# Mutating an antibody Fv against ThiS

The target is the thiamine biosynthesis protein ThiS from Actinomyces.

Target sequence (residues cited without a prefix): MIATFFDYTVEFSKVNQLSEVVSIMAQECPEFTDACLLDQKNLHPSVIVVVDGVVINQTRDSCLSGASSVEFLLQLSGG

Starting Fv (heavy chain H: and light chain L:, each numbered sequentially): VH: EVQLVESGGGLVQPGGSLRLSCAASGFTIDDNYMHWVRQAPGKGLEWVASIKAYIDLTSYADSVKGRFTISADTSKNTAYLQMNSLRAEDTAVYYCARLLQEGPFSPPRGALDYWGQGTLVTVSS VL: DIQMTQSPSSLSASVGDRVTITCRASQSVSSNLLAWYQQKPGKAPKLLIYSTSTLQSGVPSRFSGSRSGTDFTLTISSLQPEDFATYYCQQNYSASRLTFGQGTKVELK

Structure prediction before any mutation:
């Protein structure tokens, strides 16, 4: 599985829960923690999560079994 | 008691290969980041590579990327560094070391709390 | 990656002196994941301080660490004969990637 935040990319295996992916990204990328996490632990609900090119629901779709990629995107400022 | 013991160093010609081993006891390497750090004669410390074996997460210094491969055999509690296409500038004492963590889900402390004794690799014609 | 520059490269001091070694990061870092190591000839490095200022177990209280901006400092409040060694700082931007300073050799007069 490859996890991405902007140009930062981490590749790993044997992880199939969104919470585990978020933990890895937080350990590997402080910018991800600052931009994407509430309380430095929980993914902010406004973060867009894209799994294999498909936007998912963070709560309902927390199991990522079989996924090849996960991308974390910040929402654009729309005013 | 935590111990790390390196082995596999020796004399090798440029272009040759060696495999270093780091046998760990007193903890399980599977959940820990394991690091290789080298020191050329009379020089400072240089980080080489790391692995967290449980999730197959590996990283390499630019100077060794593509030539060195870090791996682990969790059944033997041993980390390995496969060194290929060796060059004279790879001559160094190679240490394995463990990253300090207070628990599997705690943020790592970013420091190497246990080191092996080192194994010497000499790359010379 | 972040590069760490230590100063001085070497120093000589007498027993009882206060010794200060500085490690400067090449860019601003948000974390305080900086460690200090002591290395004696023929031996592996020994962890002294982690997380900028936390003493490793068994390390004498004369060792301390601090930070100001991109400058990290190791202080030995009263140098002892056994403190002759080379000292390295190490920054950790992430758990998987480390960077060492070039070292500071401390010699006793």
């Amino acid at each position: 599985m490859i996890a991405t935040f902007f140009d930062y990319t981490v590749e790993f295996s044997k992880v199939n829960q969104l919470s585990e992916v978020v933990s890895i990204m937080a350990q590997e990328c402080p910018e991800f923690t600052d931009a994407c996490l509430l309380d430095q632990k929980n993914l902010h609900p406004s973060v867009i999560v894209v799994v294999d090119g498909v936007v998912i629901n963070q709560t309902r779709d927390s199991c990522l079994s079989g996924a090849s990629s996960v991308e974390f995107l910040l929402q654009l400022s729309g005013g | 008691e935590v111990q790390l013991v390196e082995s596999g160093g020796g004399l090798v010609q440029p272009g040759g290969s060696l495999r270093l081993s780091c046998a760990a006891s007193g903890f399980t390497i599977d959940d820990n980041y394991m690091h290789w750090v080298r020191q050329a004669p009379g020089k400072g410390l240089e980080w080489v590579a790391s692995i967290k074996a449980y999730i197959d997460l590996t990283s390499y210094a630019d100077s060794v990327k593509g030539r060195f491969t870090i791996s682990a055999d969790t059944s033997k509690n041993t980390a390995y560094l496969q060194m290929n296409s060796l060059r004279a500038e790879d001559t160094a004492v190679y240490y394995c070391a463990r990253l300090l963590q207070e628990g599997p889900f705690s943020p790592p402390r970013g420091a190497l709390d246990y080191w092996g004794q080192g194994t010497l690799v000499t790359v010379s014609s | 990656d972040i590069q760490m520059t230590q100063s001085p490269s070497s120093l000589s001091a007498s027993v009882g002196d206060r010794v200060t070694i500085t490690c400067r990061a090449s860019q601003s870092v948000s974390s305080n994941l900086l460690a200090w190591y002591q290395q004696k000839p023929g031996k592996a490095p020994k962890l002294l301080i982690y997380s900028t200022s936390t003493l490793q177990s068994g390390v004498p209280s004369r060792f301390s660490g601090s930070r100001s901006g991109t400058d990290f400092t190791l202080t030995i409040s009263s140098l002892q004969p056994e403190d002759f060694a080379t000292y390295y700082c190490q920054q950790n931007y992430s758990a998987s990637r480390l960077t060492f300073g070039q070292g500071t050799k401390v010699e006793l007069k």

Nothing here comes from an assay; all structures and effects on binding are a model's predictions.

## L:Ser94Lys

Which binds the target more strongly, the L:Ser94Lys mutant or the starting design?

Prediction: Neither; they look equivalent, and the starting design remains the current lead. In CDR-L3, lysine rests against the target's Glu28 just as serine does, and L:Ser96 gains a backbone hydrogen bond to that glutamate. The added positive charge forms no salt bridge, which may be why it brings no benefit.

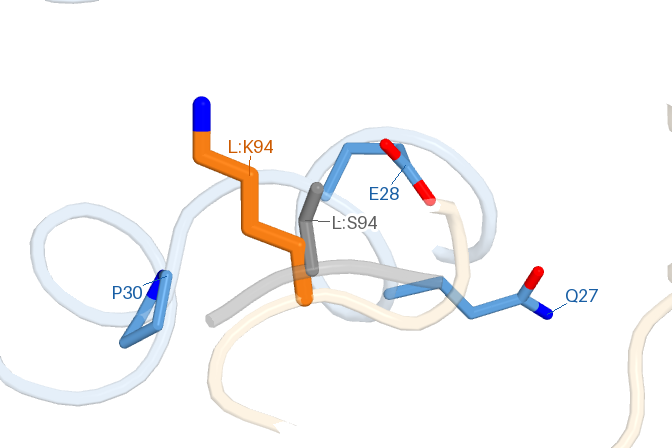
L:Ser94Lys beside Gln27, Glu28 and Pro30, with the old side chain gray, the new one orange and target residues blue. Each close-up shows one of several predicted models, with close polar atoms joined by dashes; the discussion ignores those that don't recur across predictions.

## L:Ser96Ala

A colleague wonders how L:Ser96Ala compares with the current lead. Does it bind better or more poorly?

Prediction: It binds more poorly, so serine stays. This CDR-L3 serine hydrogen-bonds to Glu28, whereas alanine has no reliably placed contact. A hydroxyl is a good partner for a carboxylate, and its removal probably explains the loss.

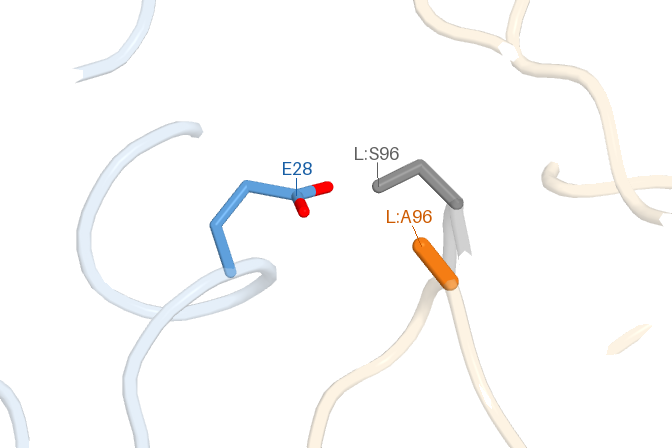
L:Ser96Ala with the target's Glu28.

## L:Ser94Arg

Does the L:Ser94Arg mutant bind the target more tightly than the current lead?

Prediction: Yes, far more tightly, and it becomes the lead. Serine touches only Glu28. Arginine keeps that contact, hydrogen-bonds to the Glu28 backbone, lies against Tyr8 and forms a salt bridge with Glu31. Elsewhere, L:Ser96 gains a backbone hydrogen bond to Glu28, while H:Tyr33 loses its bond to Gln27.

Since lysine gives no gain here, charge alone seems insufficient. Arginine's longer reach and flat guanidinium group, which donates hydrogen bonds in several directions, probably make the difference.

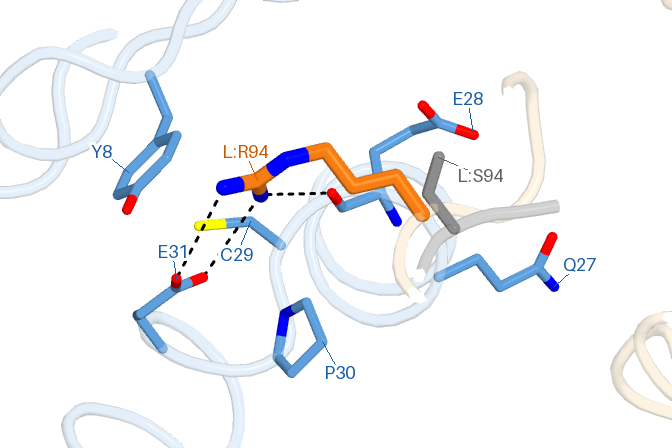
L:Ser94Arg among the target's Tyr8, Glu28, Pro30 and Glu31.

## H:Ile55Val

Is binding impaired, preserved or enhanced by H:Ile55Val?

Prediction: It is enhanced, and the mutation is carried forward. In CDR-H2, isoleucine sits against Phe12, Val15 and Ile24 and makes backbone hydrogen bonds with Ser13. Valine gives up only the Val15 contact. Meanwhile, H:Tyr33 regains its bond to Gln27 and settles against Glu28, and H:Lys52 also bonds to Gln27. The smaller branched side chain may let these neighbours seat better while still covering the hydrophobic patch.

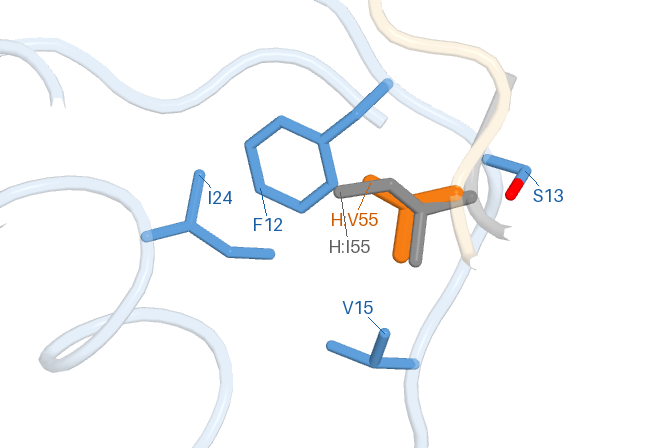
H:Ile55Val with the target's Phe12, Ser13, Val15 and Ile24.

## H:Leu57Ile

What happens to binding when the current lead carries H:Leu57Ile?

Prediction: It probably deteriorates, so leucine is kept. This CDR-H2 leucine contacts Val10, Phe12 and Glu28, and isoleucine misses the glutamate. H:Val55 also loses a backbone hydrogen bond to Ser13, although H:Phe105 picks up Val15. The two side chains are the same size, so branching nearer the backbone seems to fit less well.

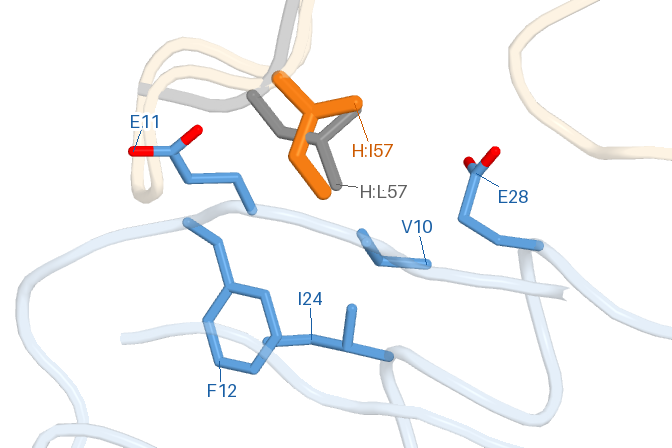
H:Leu57Ile with the target's Val10, Phe12 and Glu28.

## H:Pro104Ile and L:Arg94Lys

Which binds more strongly, the current lead or a mutant with both H:Pro104Ile and L:Arg94Lys?

Prediction: The current lead, by a wide margin, and neither mutation is kept. The backbone of H:Pro104 in CDR-H3 hydrogen-bonds to Gln27, which isoleucine only grazes. Lysine at L:94 still touches Glu28 but lacks arginine's bond to its backbone, the Glu31 salt bridge and the contacts with Tyr8 and Pro30.

H:Asp56 gains a bond to Ser13, but H:Val55 loses one there, H:Lys52 releases Gln27 and H:Leu57 leaves Val10. Both mutations may contribute, and their shares cannot be separated.

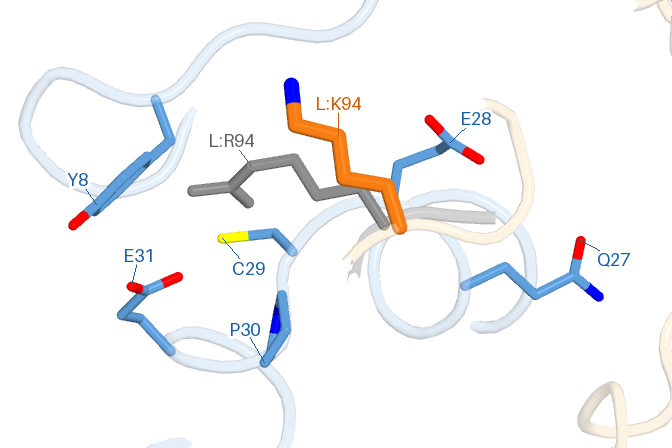
L:Arg94Lys with the target's Tyr8, Glu28, Pro30 and Glu31.

## H:Leu57Ile and L:Arg94Lys

A colleague asks about pairing H:Leu57Ile with L:Arg94Lys. How does that mutant bind compared with the current lead?

Prediction: More poorly, and the pair is set aside. Isoleucine now holds Phe12 and Glu28 but misses Val10. Lysine again retains only its packing against Glu28, with no salt bridge. L:Tyr93 stops leaning on Glu31, while H:Tyr33 gains contact with Gln27. The result agrees with the single mutants, which favor leucine and arginine at these positions.

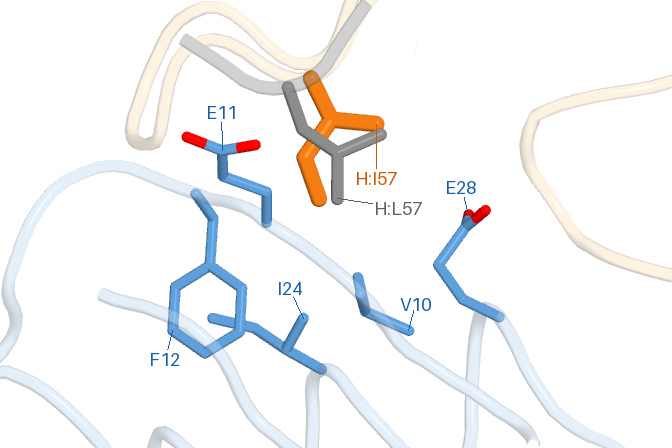
H:Leu57Ile near the target's Val10, Phe12, Ile24 and Glu28.

## H:Lys52Arg

Does the H:Lys52Arg mutant bind more tightly than the current lead?

Prediction: No; binding is weaker, and lysine stays. From CDR-H2, lysine hydrogen-bonds to Gln27, whereas arginine finds no lasting contact with the target. The charge is unchanged, so the bulkier guanidinium probably cannot take up the position of lysine's compact amino group.

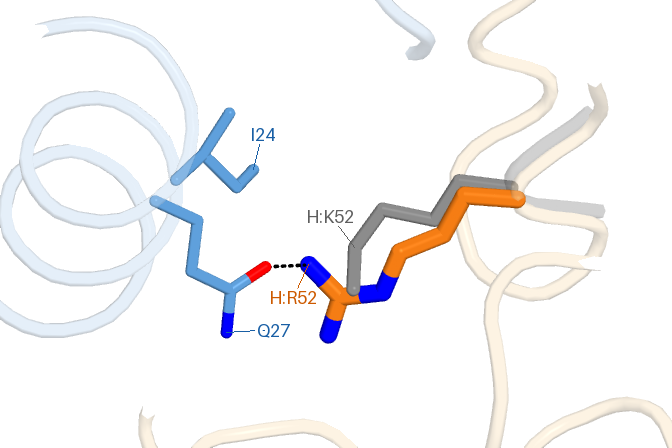
H:Lys52Arg with the target's Ile24 and Gln27.

## L:Arg94Met

Is binding impaired, preserved or enhanced by L:Arg94Met?

Prediction: It is severely impaired, so arginine is retained. Methionine lies against Glu28 but loses the bond to its backbone, the Glu31 salt bridge and the contacts with Tyr8 and Pro30. H:Leu57 also leaves Phe12. New links from H:Asp56, a hydrogen bond to Ser13 and a salt bridge with Lys14, do not compensate. A long side chain apparently achieves little here without the guanidinium at its tip.

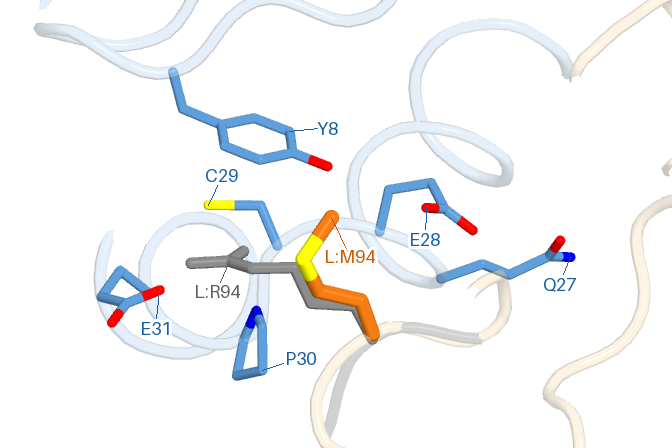
L:Arg94Met with the target's Tyr8, Glu28, Pro30 and Glu31.

## H:Tyr33His

What happens to binding when the antibody carries H:Tyr33His?

Prediction: It probably weakens, and the lead is unchanged. This CDR-H1 tyrosine hydrogen-bonds to Gln27 and Glu28 and rests against the latter, while histidine merely brushes them. The H:Pro104 backbone bond to Gln27 also goes, though H:Phe105 gains Val15. Histidine is aromatic and polar too, but seems too short to stand in for the tyrosine hydroxyl.

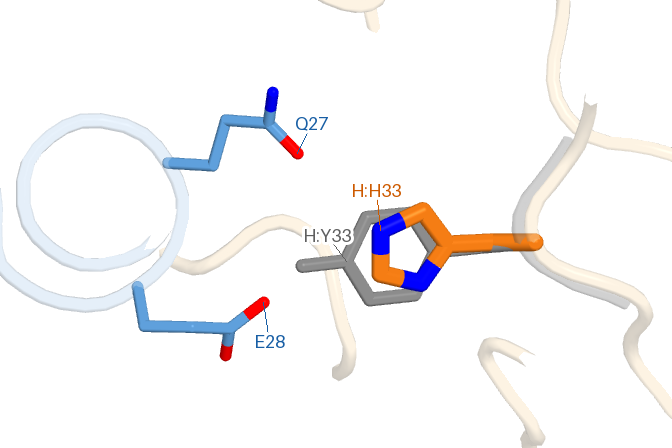
H:Tyr33His with the target's Gln27 and Glu28.

## H:Phe105Leu and H:Pro108Ile

Rank the mutant carrying H:Phe105Leu and H:Pro108Ile against the current lead: which binds more strongly?

Prediction: The mutant appears stronger, and both mutations are carried forward. These CDR-H3 positions keep their partners on the target's helix: Glu20, Ser23 and Ile24 for H:105, and Gln27 for H:108. The gains lie elsewhere, as H:Tyr33 closes against Gln27 and H:Tyr54 hydrogen-bonds to Glu20. The new aliphatic side chains may let the neighbouring loops fit more closely, but neither can be credited alone.

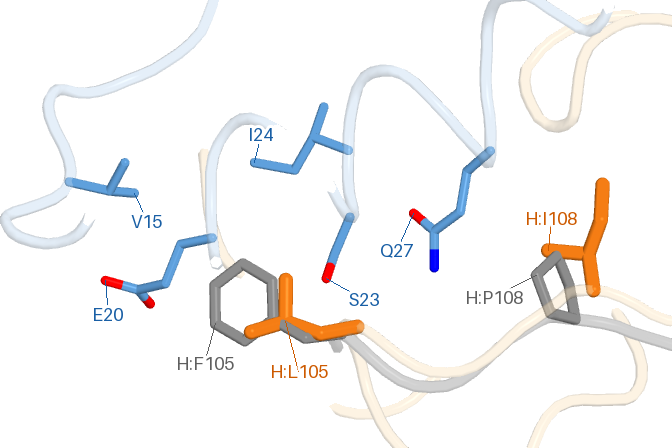
H:Phe105Leu and H:Pro108Ile with the target's Glu20, Ser23, Ile24 and Gln27.

## H:Tyr33Gly

A colleague would value an opinion on H:Tyr33Gly. Does it bind better or worse than the current lead?

Prediction: Worse, so tyrosine stays. Glycine offers none of tyrosine's hydrogen bonding or packing with Gln27 and Glu28. The bonds from H:Tyr54 to Glu20 and H:Pro104 to Gln27 also disappear. H:Leu105 trades its Ser23 contact for a backbone bond to Gln27, and L:Arg94 touches Pro30. As with histidine, the likely cost is the missing phenol group.

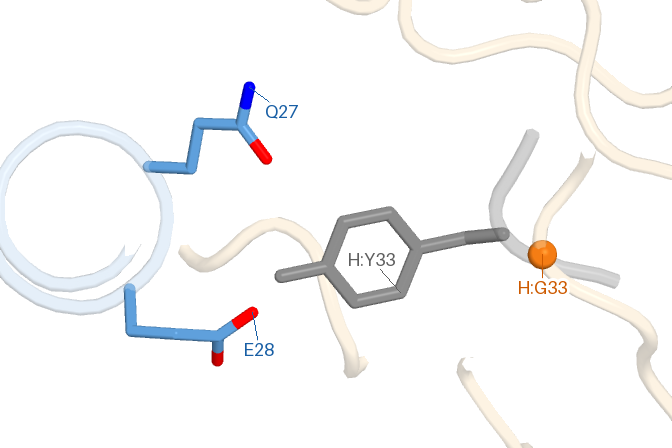
H:Tyr33Gly with the target's Gln27 and Glu28.

## H:Leu105Ile

Does the H:Leu105Ile mutant hold the target more tightly than the current lead?

Prediction: No; binding is weaker, and the mutation is dropped. Leucine spans Glu20, Ser23 and Ile24, but isoleucine reaches only Ser23. Phenylalanine covers the same surface as leucine, and both branch farther from the backbone than isoleucine, which suggests that this shape helps a side chain lie across the helix.

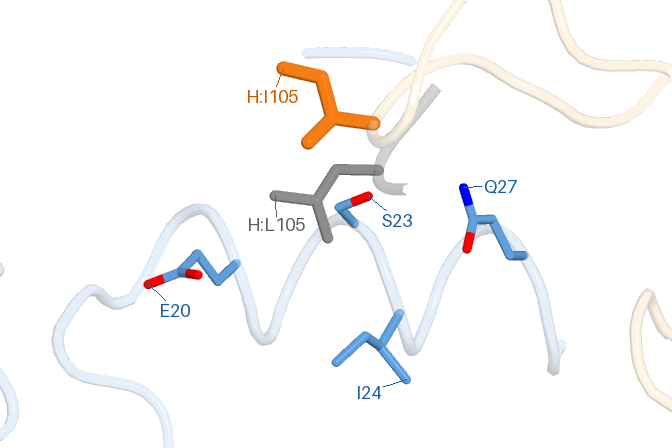
H:Leu105Ile with the target's Glu20, Ser23 and Ile24.

## L:Ala95Tyr

Does L:Ala95Tyr impair binding, preserve it or enhance it?

Prediction: It impairs binding greatly and is not adopted. This CDR-L3 alanine nestles against Gln27, and their backbones share a hydrogen bond. Tyrosine keeps the contact but loses the bond. H:Tyr33 no longer presses against Gln27, H:Leu105 leaves Ile24, and L:Ser30 loses its bond to Asp34. Losses across both chains suggest that the large ring wedges the surfaces apart.

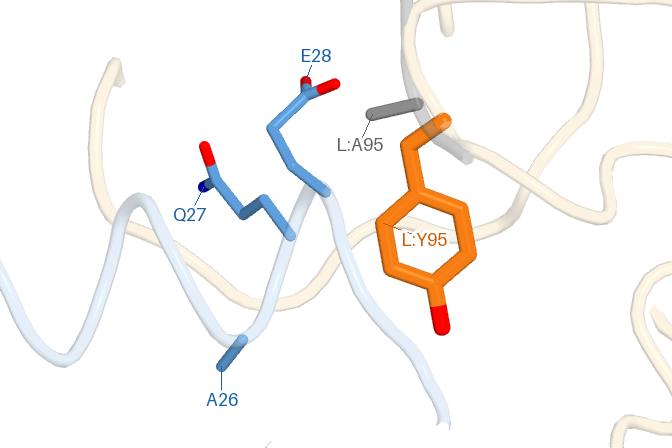
L:Ala95Tyr with the target's Ala26, Gln27 and Glu28.

## L:Ala95Asn

What becomes of binding when the current lead carries L:Ala95Asn?

Prediction: It probably deteriorates, so alanine remains. Asparagine gives up alanine's hold on Gln27, and its backbone pairs with that of Glu28 instead. L:Arg94 loses both its packing and its hydrogen bond with Glu28, and L:Ser96 loses its backbone bond there. Even a modestly larger, polar residue appears to disturb how this loop meets the helix.

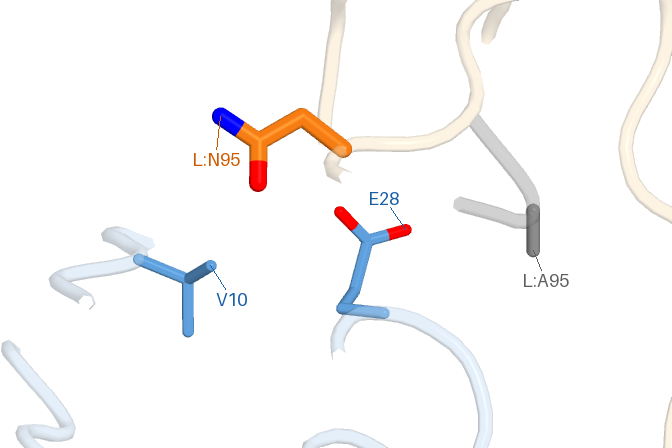
L:Ala95Asn with the target's Val10 and Glu28, the previous antibody superimposed on the mutant's position.

## H:Lys52Leu

Which binds the target more strongly, H:Lys52Leu or the current lead?

Prediction: The current lead, which keeps its place. Leucine's side chain cannot donate lysine's hydrogen bond to Gln27 and makes no stable contact. H:Leu57 leaves Phe12, H:Pro104 loses its bond to Gln27, and H:Leu105 swaps packing against Ser23 for a backbone bond to it. Taken with the arginine mutant, this points to a need for a slender hydrogen-bond donor.

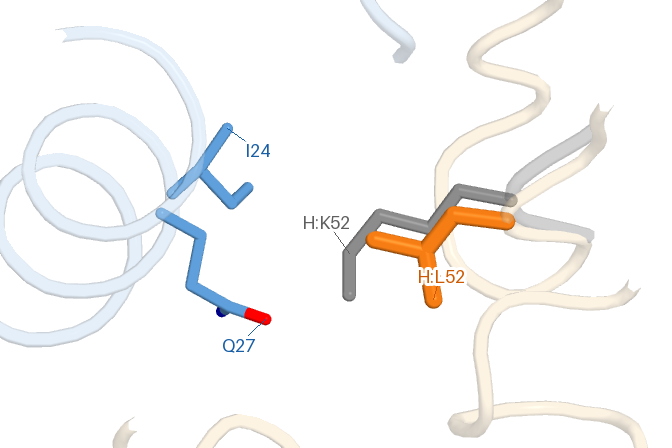
H:Lys52Leu with the target's Ile24 and Gln27.

## H:Tyr54Arg and L:Ser96Pro

A colleague is curious about H:Tyr54Arg combined with L:Ser96Pro. Does this mutant bind better or more poorly than the current lead?

Prediction: Far more poorly, and neither mutation is kept. In CDR-H2, arginine replaces tyrosine's hydrogen bond to Glu20 with packing and a salt bridge. Proline, lacking both a hydroxyl and a backbone NH, loses serine's bonds to Glu28.

The antibody also shifts on the target. H:Lys52 meets Ile24, the L:Ser31 backbone bonds to Asp34 and L:Arg97 forms a salt bridge with Glu28, but H:Tyr33 and H:Lys52 lose their bonds to Gln27, and H:Leu57 leaves Phe12. The L:Ser96Ala result makes proline a plausible contributor, while the effect of H:Tyr54Arg alone is unknown.

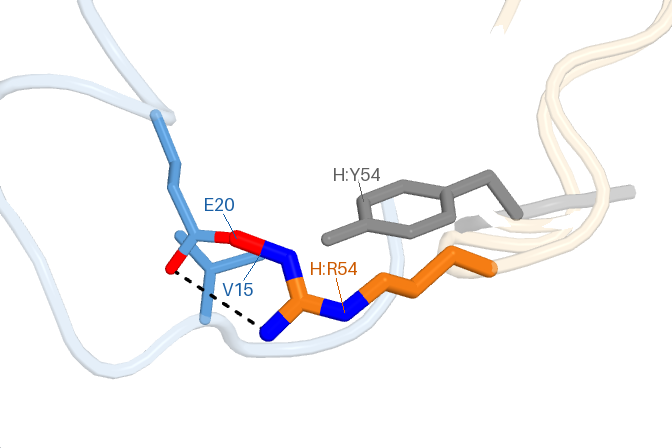
H:Tyr54Arg with the target's Val15 and Glu20.

## The resulting design

The best design overall carries L:Ser94Arg, H:Ile55Val, H:Phe105Leu and H:Pro108Ile. It is predicted to bind far more strongly than the starting Fv, and its interface is modelled with confidence.

Final sequence: VH: EVQLVESGGGLVQPGGSLRLSCAASGFTIDDNYMHWVRQAPGKGLEWVASIKAYVDLTSYADSVKGRFTISADTSKNTAYLQMNSLRAEDTAVYYCARLLQEGPLSPIRGALDYWGQGTLVTVSS VL: DIQMTQSPSSLSASVGDRVTITCRASQSVSSNLLAWYQQKPGKAPKLLIYSTSTLQSGVPSRFSGSRSGTDFTLTISSLQPEDFATYYCQQNYRASRLTFGQGTKVELK

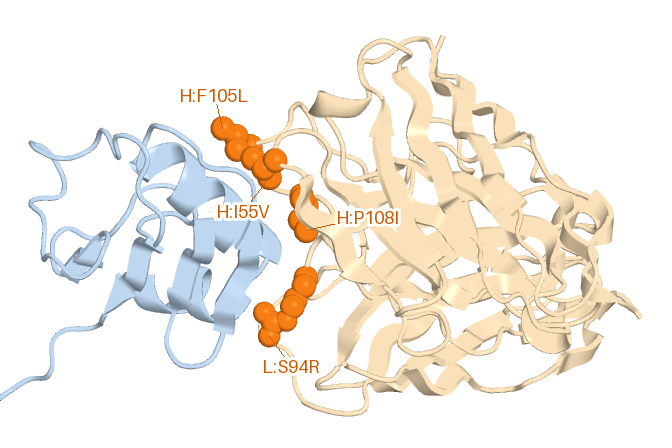
The whole final complex, with the target pale blue, the antibody pale orange and the side chains that differ from the start as orange spheres.

## What does this target want from a binder?

The predictions favor a binder that surrounds the target's helical Gln27 and Glu28 with hydrogen bonds and reaches Glu31 with a salt bridge. In the light chain, that means arginine at L:94, the largest predicted gain from a single mutation, followed by a small alanine at L:95 and a serine hydroxyl at L:96. In the heavy chain, tyrosine at H:33 and lysine at H:52 complete the polar network.

Beside it, they favor aliphatic side chains of particular shapes: valine at H:55 over Phe12 and Ile24, leucine at H:57 over Val10 and Phe12, and leucine at H:105 across Glu20, Ser23 and Ile24. Isoleucine at H:108 is supported only in combination with that last leucine.

They disfavor larger residues at L:95, shorter ones at H:33 and loss of the hydroxyl at L:96. They also caution against swaps that merely look conservative: lysine for arginine at L:94, arginine for lysine at H:52, and isoleucine for leucine at H:57 or H:105. On this surface, predicted binding depends on reach and branching as well as on charge and hydrophobicity.